Designing a minibinder for limonene-1,2-epoxide hydrolase

Target, limonene-1,2-epoxide hydrolase from Neptunomonas: MKASETLEEYIRFFNTLEQGLNNGALERLTHANMRFSDPFNDVQGREQVTAVLTHFVKQVKAPHFNVLHIAWDQQVCLLRWDFSGELPKIGQWSFPGVSEIHFNDEGLITLHQDHWDASQFFYQKLPIIGPVLRWIRKQAQPA

Starting binder: SNYDEDDNALADFLMQFAKYGLREHIGLTKEEIDELEEQAKDEADNEVEALARFLELAGEKINQ

Computed backbone of the complex, before any changes:
Amino acid sequence: MKASETLEEYIRFFNTLEQGLNNGALERLTHANMRFSDPFNDVQGREQVTAVLTHFVKQVKAPHFNVLHIAWDQQVCLLRWDFSGELPKIGQWSFPGVSEIHFNDEGLITLHQDHWDASQFFYQKLPIIGPVLRWIRKQAQPA
Amino acid sequence: SNYDEDDNALADFLMQFAKYGLREHIGLTKEEIDELEEQAKDEADNEVEALARFLELAGEKINQ
Repeated sequence: MKASETLEEYIRFFNTLEQGLNNGALERLTHANMRFSDPFNDVQGREQVTAVLTHFVKQVKAPHFNVLHIAWDQQVCLLRWDFSGELPKIGQWSFPGVSEIHFNDEGLITLHQDHWDASQFFYQKLPIIGPVLRWIRKQAQPA
Repeated sequence: SNYDEDDNALADFLMQFAKYGLREHIGLTKEEIDELEEQAKDEADNEVEALARFLELAGEKINQ
């Protein structure tokens, strides 16, 4: 399969994650020892990548990656996208980002690295972690 | 516990966020953060209590 065809399916996979994690999409598109990283994660191997993505779909509802630009340099692709999704109880979460994706000669993904500004999100949300946690625990108290 | 799935999912997300901040802005190593997380999860029955315990342990370590 050509790297460009793999990429098209991979973008669809990321926009249908829950279904794709259960239908073997990742196994068809990626090398067994692929690396995935983002500001929170740096993992090696498809099993660990599956675990990261499985946690992601539990944390974020209706995740969507709107791909705006695609740039190729041989077996490397850069995707510029806008992410949107919903964090339960606290609302919409969106930000711009870039993926760097590497392919082998068979057109399988060997590396996927996401770059986005986690520091801006951190500074915006740091003051609320304690209050949100206290609020969650207070609501769960026996009546 | 009385926490629903959304409470636990949000707590799990906030855990990732807290770990990021401890690494990038406080300067704890990955090994230090993993130890705090492991201890917090061992002492808690769910993601919400694990987050609460993690924040306590991290605060104690920062103040050493």

Every structure and binding outcome described here is a computational prediction, not a measurement.

1. How does the binder mutant p.Tyr3Ile fare against the target compared with the starting design? Prediction: About equally. Tyr3, in the binder's opening loop, lies against target Ile136, Arg137 and Ala140, while the smaller isoleucine reaches only Ala140. The other two contacts apparently add little. The starting design remains the reference, the best design so far.

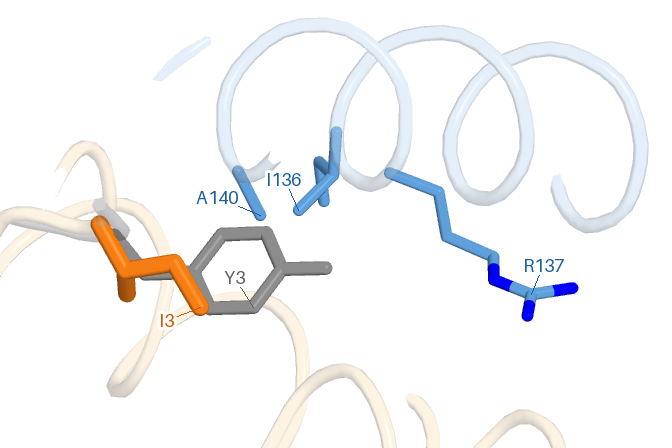
Binder p.Tyr3Ile near target Ile136, Arg137 and Ala140, with the old side chain gray, the new one orange and target residues blue. Throughout, dashed lines are the polar contacts of just the one model drawn; some don't hold up in repeat predictions, and the text doesn't count them.

2. Which way does affinity move with p.Arg23Ser? Prediction: Downward. Arg23, in the binder's first helix, hydrogen-bonds to the backbone of target Pro39. Serine is probably too short to reach that loop, though the mutant has no reliable pose to confirm this. Arg23 stays.

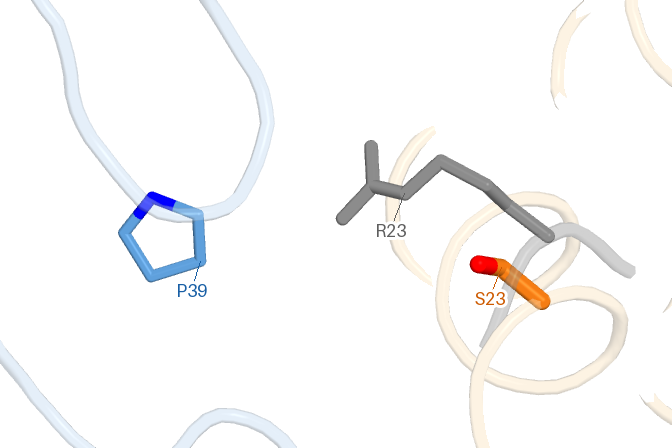
Binder p.Arg23Ser near target Pro39.

3. Gain, loss or no change from p.Asp7Gln/p.Tyr20Phe? Prediction: Loss. In the first helix, Asp7 forms a salt bridge with target Lys89, and Tyr20 hydrogen-bonds to target Ser119 amid several nonpolar contacts. The mutations remove a charge and a hydroxyl, but their effects cannot be separated and the mutant's placement is uncertain. Neither is kept.

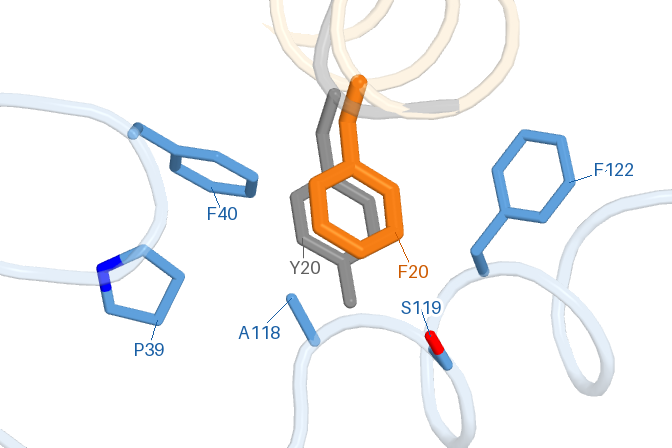
Binder p.Tyr20Phe with target Pro39, Phe40, Ala118, Ser119 and Phe122.

4. How does p.Asn8Leu/p.Gln16Leu/p.Tyr20Trp/p.Ala52Val compare with the reference? Prediction: It fares better. Leu16 keeps the contact with target Phe40 but gives up a hydrogen bond to target Gln59. Trp20 covers the same patch as tyrosine without bonding to target Ser119, so those bonds are dispensable here. Val52, in the third helix, adds target Leu133 to its Arg137 contact, while position 8 makes no lasting contact before or after. More nonpolar packing may explain the gain, though no single mutation can be credited. All four enter the reference.

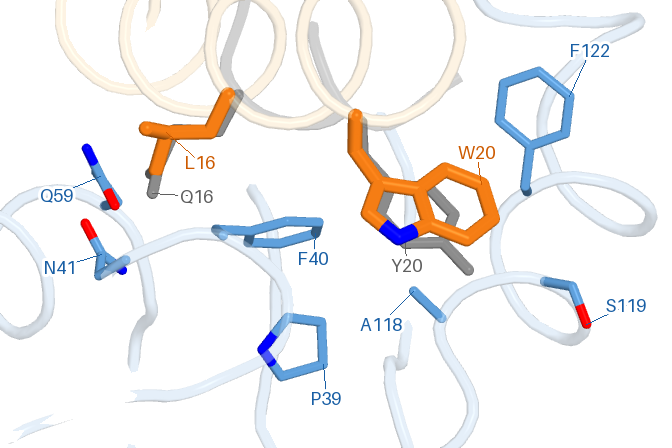
Binder p.Gln16Leu/p.Tyr20Trp with target Pro39, Phe40, Gln59, Ser119 and Phe122.

5. Where does affinity go with p.Leu10Glu/p.Phe17Asp? Prediction: Sharply downward. Binder Leu10 rests on target Ile90, and Phe17 sits among target Phe40, Phe121, Phe122 and Ile129. No dependable pose emerges, probably because carboxylates are costly to bury against such nonpolar surfaces. Both mutations are dropped.

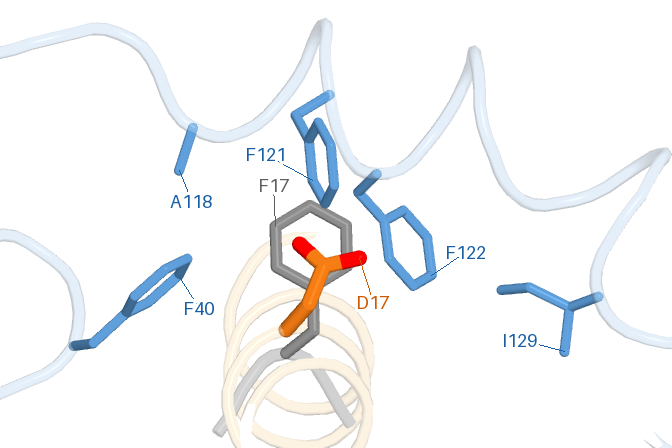
Binder p.Phe17Asp with target Phe40, Phe121, Phe122 and Ile129.

6. Is p.Asp12Ser/p.Ile26Phe a gain, a loss or neither? Prediction: A gain. In the reference, Asp12 only grazes target Gln59, whereas Ser12 hydrogen-bonds to it. Neither residue at binder position 26 touches the target consistently, and binder Val52 loses target Leu133. The new bond is a plausible cause, but an effect of Phe26 on the binder's fold cannot be excluded. Both are carried forward.

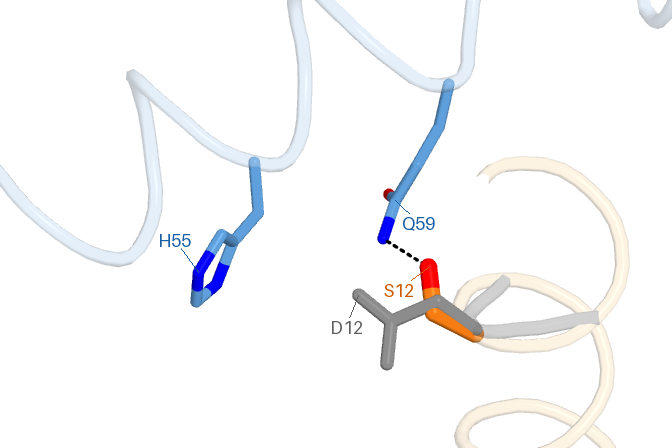
Binder p.Asp12Ser near target His55 and Gln59.

7. How does p.Leu16His fare against the target? Prediction: Worse than the reference. Both side chains touch target Phe40, but binder Phe13 loses its own contact with that ring. The more polar histidine probably suits this nonpolar surface less well. Leu16 stays.

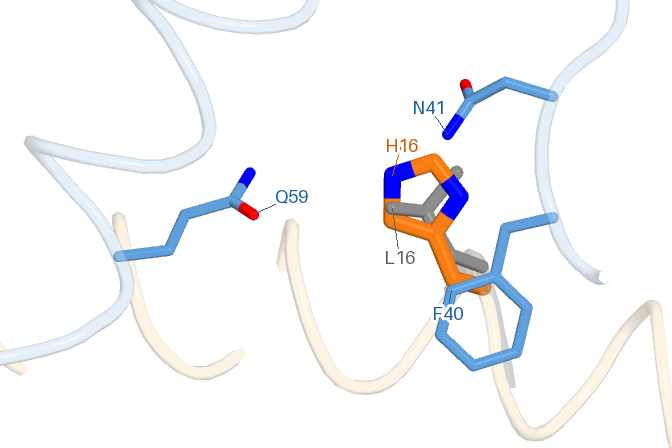
Binder p.Leu16His with target Phe40, Asn41 and Gln59.

8. In which direction does p.Phe13Trp take affinity? Prediction: Far downward. Phe13, midway along the first helix, nestles among target Phe40, Gln59, Leu87 and Trp93. The mutant cannot be placed with confidence, which suggests that the larger indole does not fit there. Phe13 is retained.

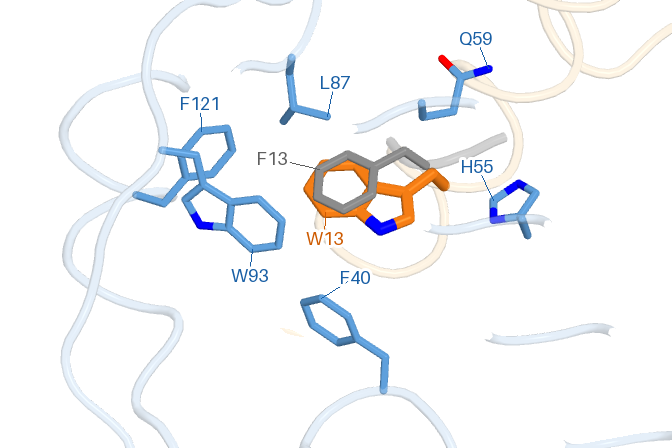
Binder p.Phe13Trp with target Phe40, Gln59, Leu87, Trp93 and Phe121.

9. Gain, loss or no change from p.Phe17Leu? Prediction: Gain. Leucine meets the same target rings as phenylalanine: Phe40, Phe121 and Phe122. The contacts alone do not explain the improvement, although a smaller, branched side chain may settle more easily among them. Leu17 joins the reference.

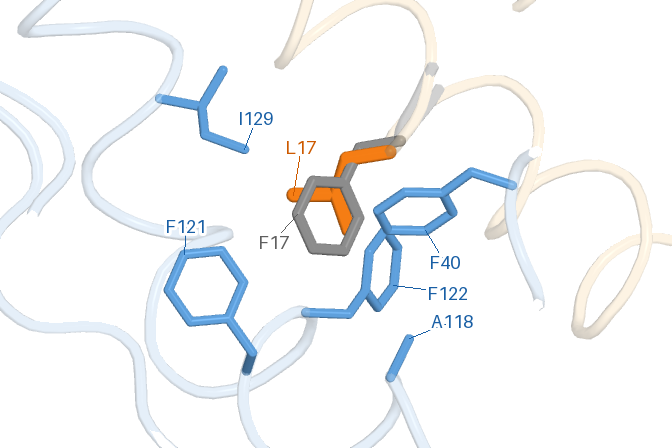
Binder p.Phe17Leu with target Phe40, Phe121 and Phe122.

10. How does p.Gly21Ala measure up to the reference? Prediction: It fares better. Gly21 scarcely reaches target Phe122, whereas alanine's methyl group rests against the ring, and binder His25 gives up its contact there. Alanine also favors a helix more than glycine does, so both packing and helix stability may contribute. Ala21 is adopted.

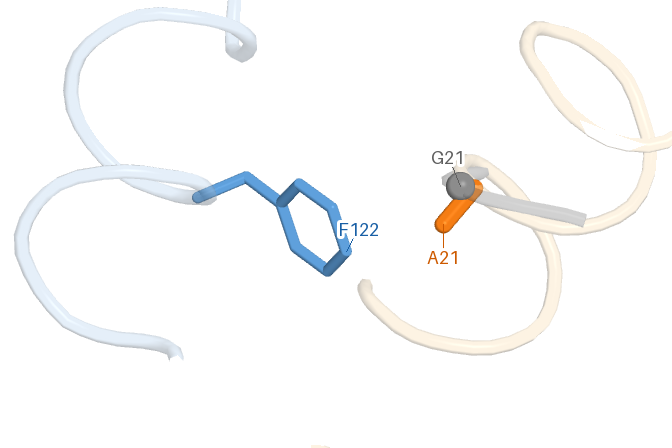
Binder p.Gly21Ala beside target Phe122.

11. Which way does affinity move with p.Tyr3Trp/p.Asp6Ser/p.Asp7Pro/p.Leu10Lys? Prediction: Steeply downward. Besides enlarging the loop residue beside target Ile136, Arg137 and Ala140, the mutations remove the acids paired with target Lys61 and Lys89 and put a charge where leucine meets target Ile90. Proline may also distort the first helix. The pose is unreliable and the causes are entangled. None is kept.

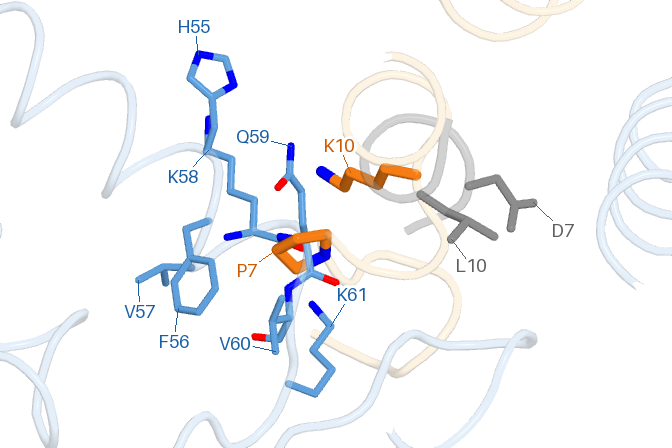
Binder p.Asp7Pro/p.Leu10Lys, laid onto the reference pose, with target residues His55 through Lys61.

12. Does p.Leu17Phe/p.Leu51Tyr bring a gain, a loss or no change? Prediction: A large loss. Phe17 keeps leucine's aromatic partners, and Tyr51, in the third helix, still touches target Leu133. Elsewhere, binder Ala9 loses target Lys58 and Gln59, and binder His25 no longer packs against target Tyr123, hinting at a shifted fit. Undoing mutant 9 probably accounts for some of the loss, and the bulkier, more polar Tyr51 may add to it. Both leucines stay.

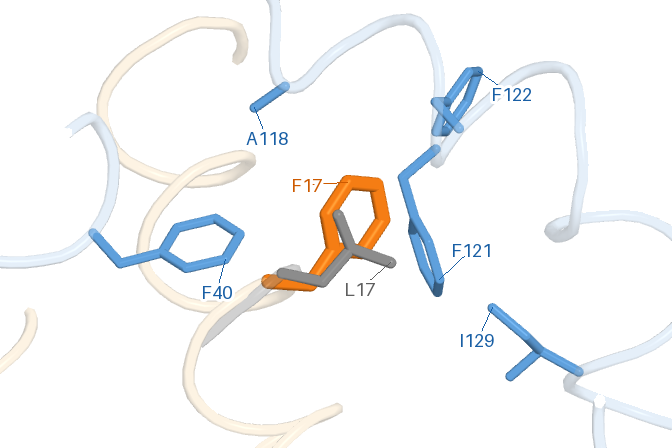
Binder p.Leu17Phe with target Phe40, Phe121 and Phe122.

13. How does p.Leu16Glu fare beside the reference? Prediction: Worse. Glutamate still touches target Phe40, while binder Ala9 loses target Lys58. As with histidine, a polar group seems a poorer partner for that ring than leucine. The reference is unchanged.

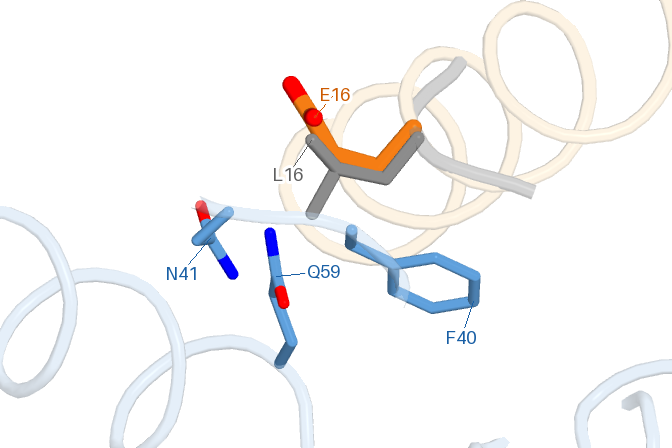
Binder p.Leu16Glu with target Phe40, Asn41 and Gln59.

14. What direction does affinity take with p.Phe13Met? Prediction: Sharply downward. Methionine keeps target Phe40, Gln59, Leu87 and Trp93 but misses Phe121, which Phe13 reaches in the current reference. Taken with the tryptophan result, this suggests a site matched to the size and flat shape of a phenyl ring. Phe13 stays.

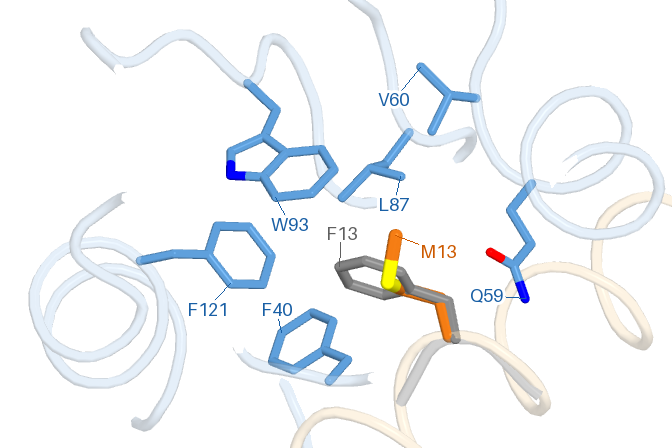
Binder p.Phe13Met with target Phe40, Gln59, Leu87, Trp93 and Phe121.

15. Gain, loss or no change from p.Leu14Phe/p.Ala21Leu/p.Val52Met/p.Leu55Met? Prediction: A large loss. In the reference, Leu14 touches target Ile129, Ala21 meets target Phe122, Val52 lies against target Arg137, and Leu55 just brushes target Leu133. All remain nonpolar, but most grow, so crowding is a possible cause. Without a trustworthy pose, it cannot be traced to one position. All four mutations are discarded.

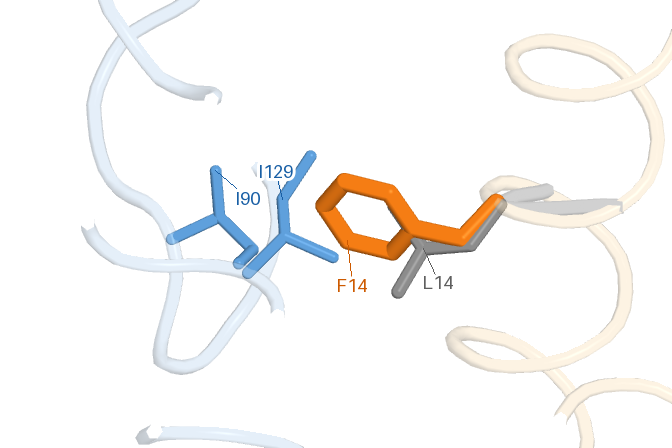
Binder p.Leu14Phe, laid onto the reference pose, with target Ile90 and Ile129.

16. How does p.Leu10Met/p.Leu17Ala/p.Trp20Phe/p.Arg23Gln compare with the reference? Prediction: It fares far worse. Methionine replaces the leucine against target Ile90, two side chains shrink over the patch around target Phe40 and Phe122, and the arginine bonded to target Pro39 is gone. The pose is uncertain, but thinner packing and a lost hydrogen bond could both contribute. None carries forward.

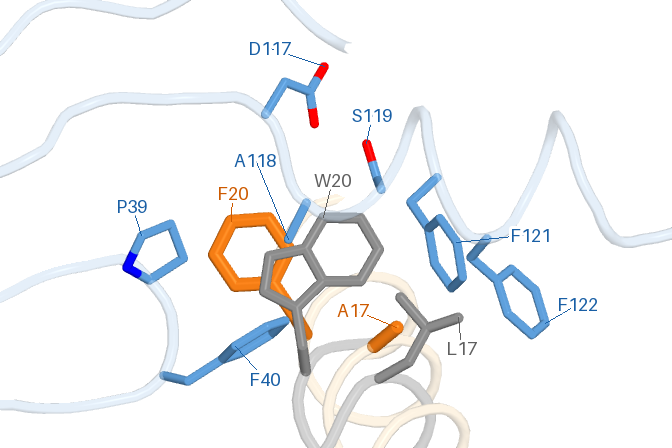
Binder p.Leu17Ala/p.Trp20Phe with target Pro39, Phe40, Ser119, Phe121 and Phe122.

17. Which way does affinity go with p.Ala9Tyr? Prediction: Far downward. Ala9, in the first helix, sits against target Lys58 and Gln59, whereas tyrosine keeps only Lys58. The ring is probably too bulky for this close approach to the target's helix. Ala9 stays.

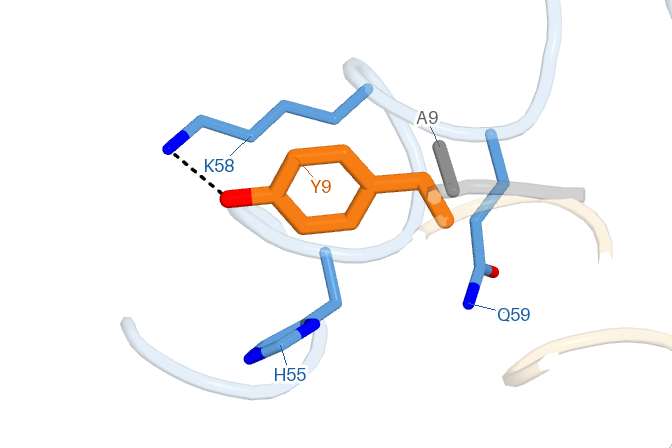
Binder p.Ala9Tyr with target His55, Lys58 and Gln59.

The best design overall is mutant 10, which is predicted to bind far better than the starting design. It carries p.Asn8Leu/p.Asp12Ser/p.Gln16Leu/p.Phe17Leu/p.Tyr20Trp/p.Gly21Ala/p.Ile26Phe/p.Ala52Val, and its interface is modelled with confidence.

Final binder: SNYDEDDLALASFLMLLAKWALREHFGLTKEEIDELEEQAKDEADNEVEALVRFLELAGEKINQ

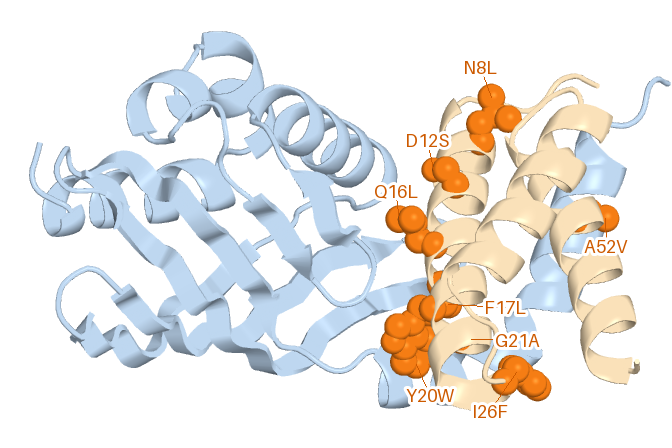
The final complex, with the target pale blue, the binder pale orange and side chains that differ from the start as orange spheres.

What does this target want from a binder? The predictions favor a helix that presents well-fitted nonpolar side chains to target Phe40, Phe121, Phe122 and their neighbors. On the binder, single mutations support phenylalanine at 13, leucine at 16 and 17, and alanine at 9 and 21. They also support Arg23, which reaches the backbone of target Pro39, while position 3 tolerates isoleucine.

Other features of the favored design are tested only in combination. These include Trp20 over the patch around target Phe122, Ser12 bonded to target Gln59, Asp6 and Asp7 paired with target lysines, and the nonpolar contacts of Leu10, Leu14, Leu51 and Val52.

The predictions argue against bulk at binder position 9, tryptophan or methionine at 13, polar residues at 16 and shortening Arg23 to serine. Less directly, they also disfavor charges at 10 and 17 and enlarging several interface residues at once.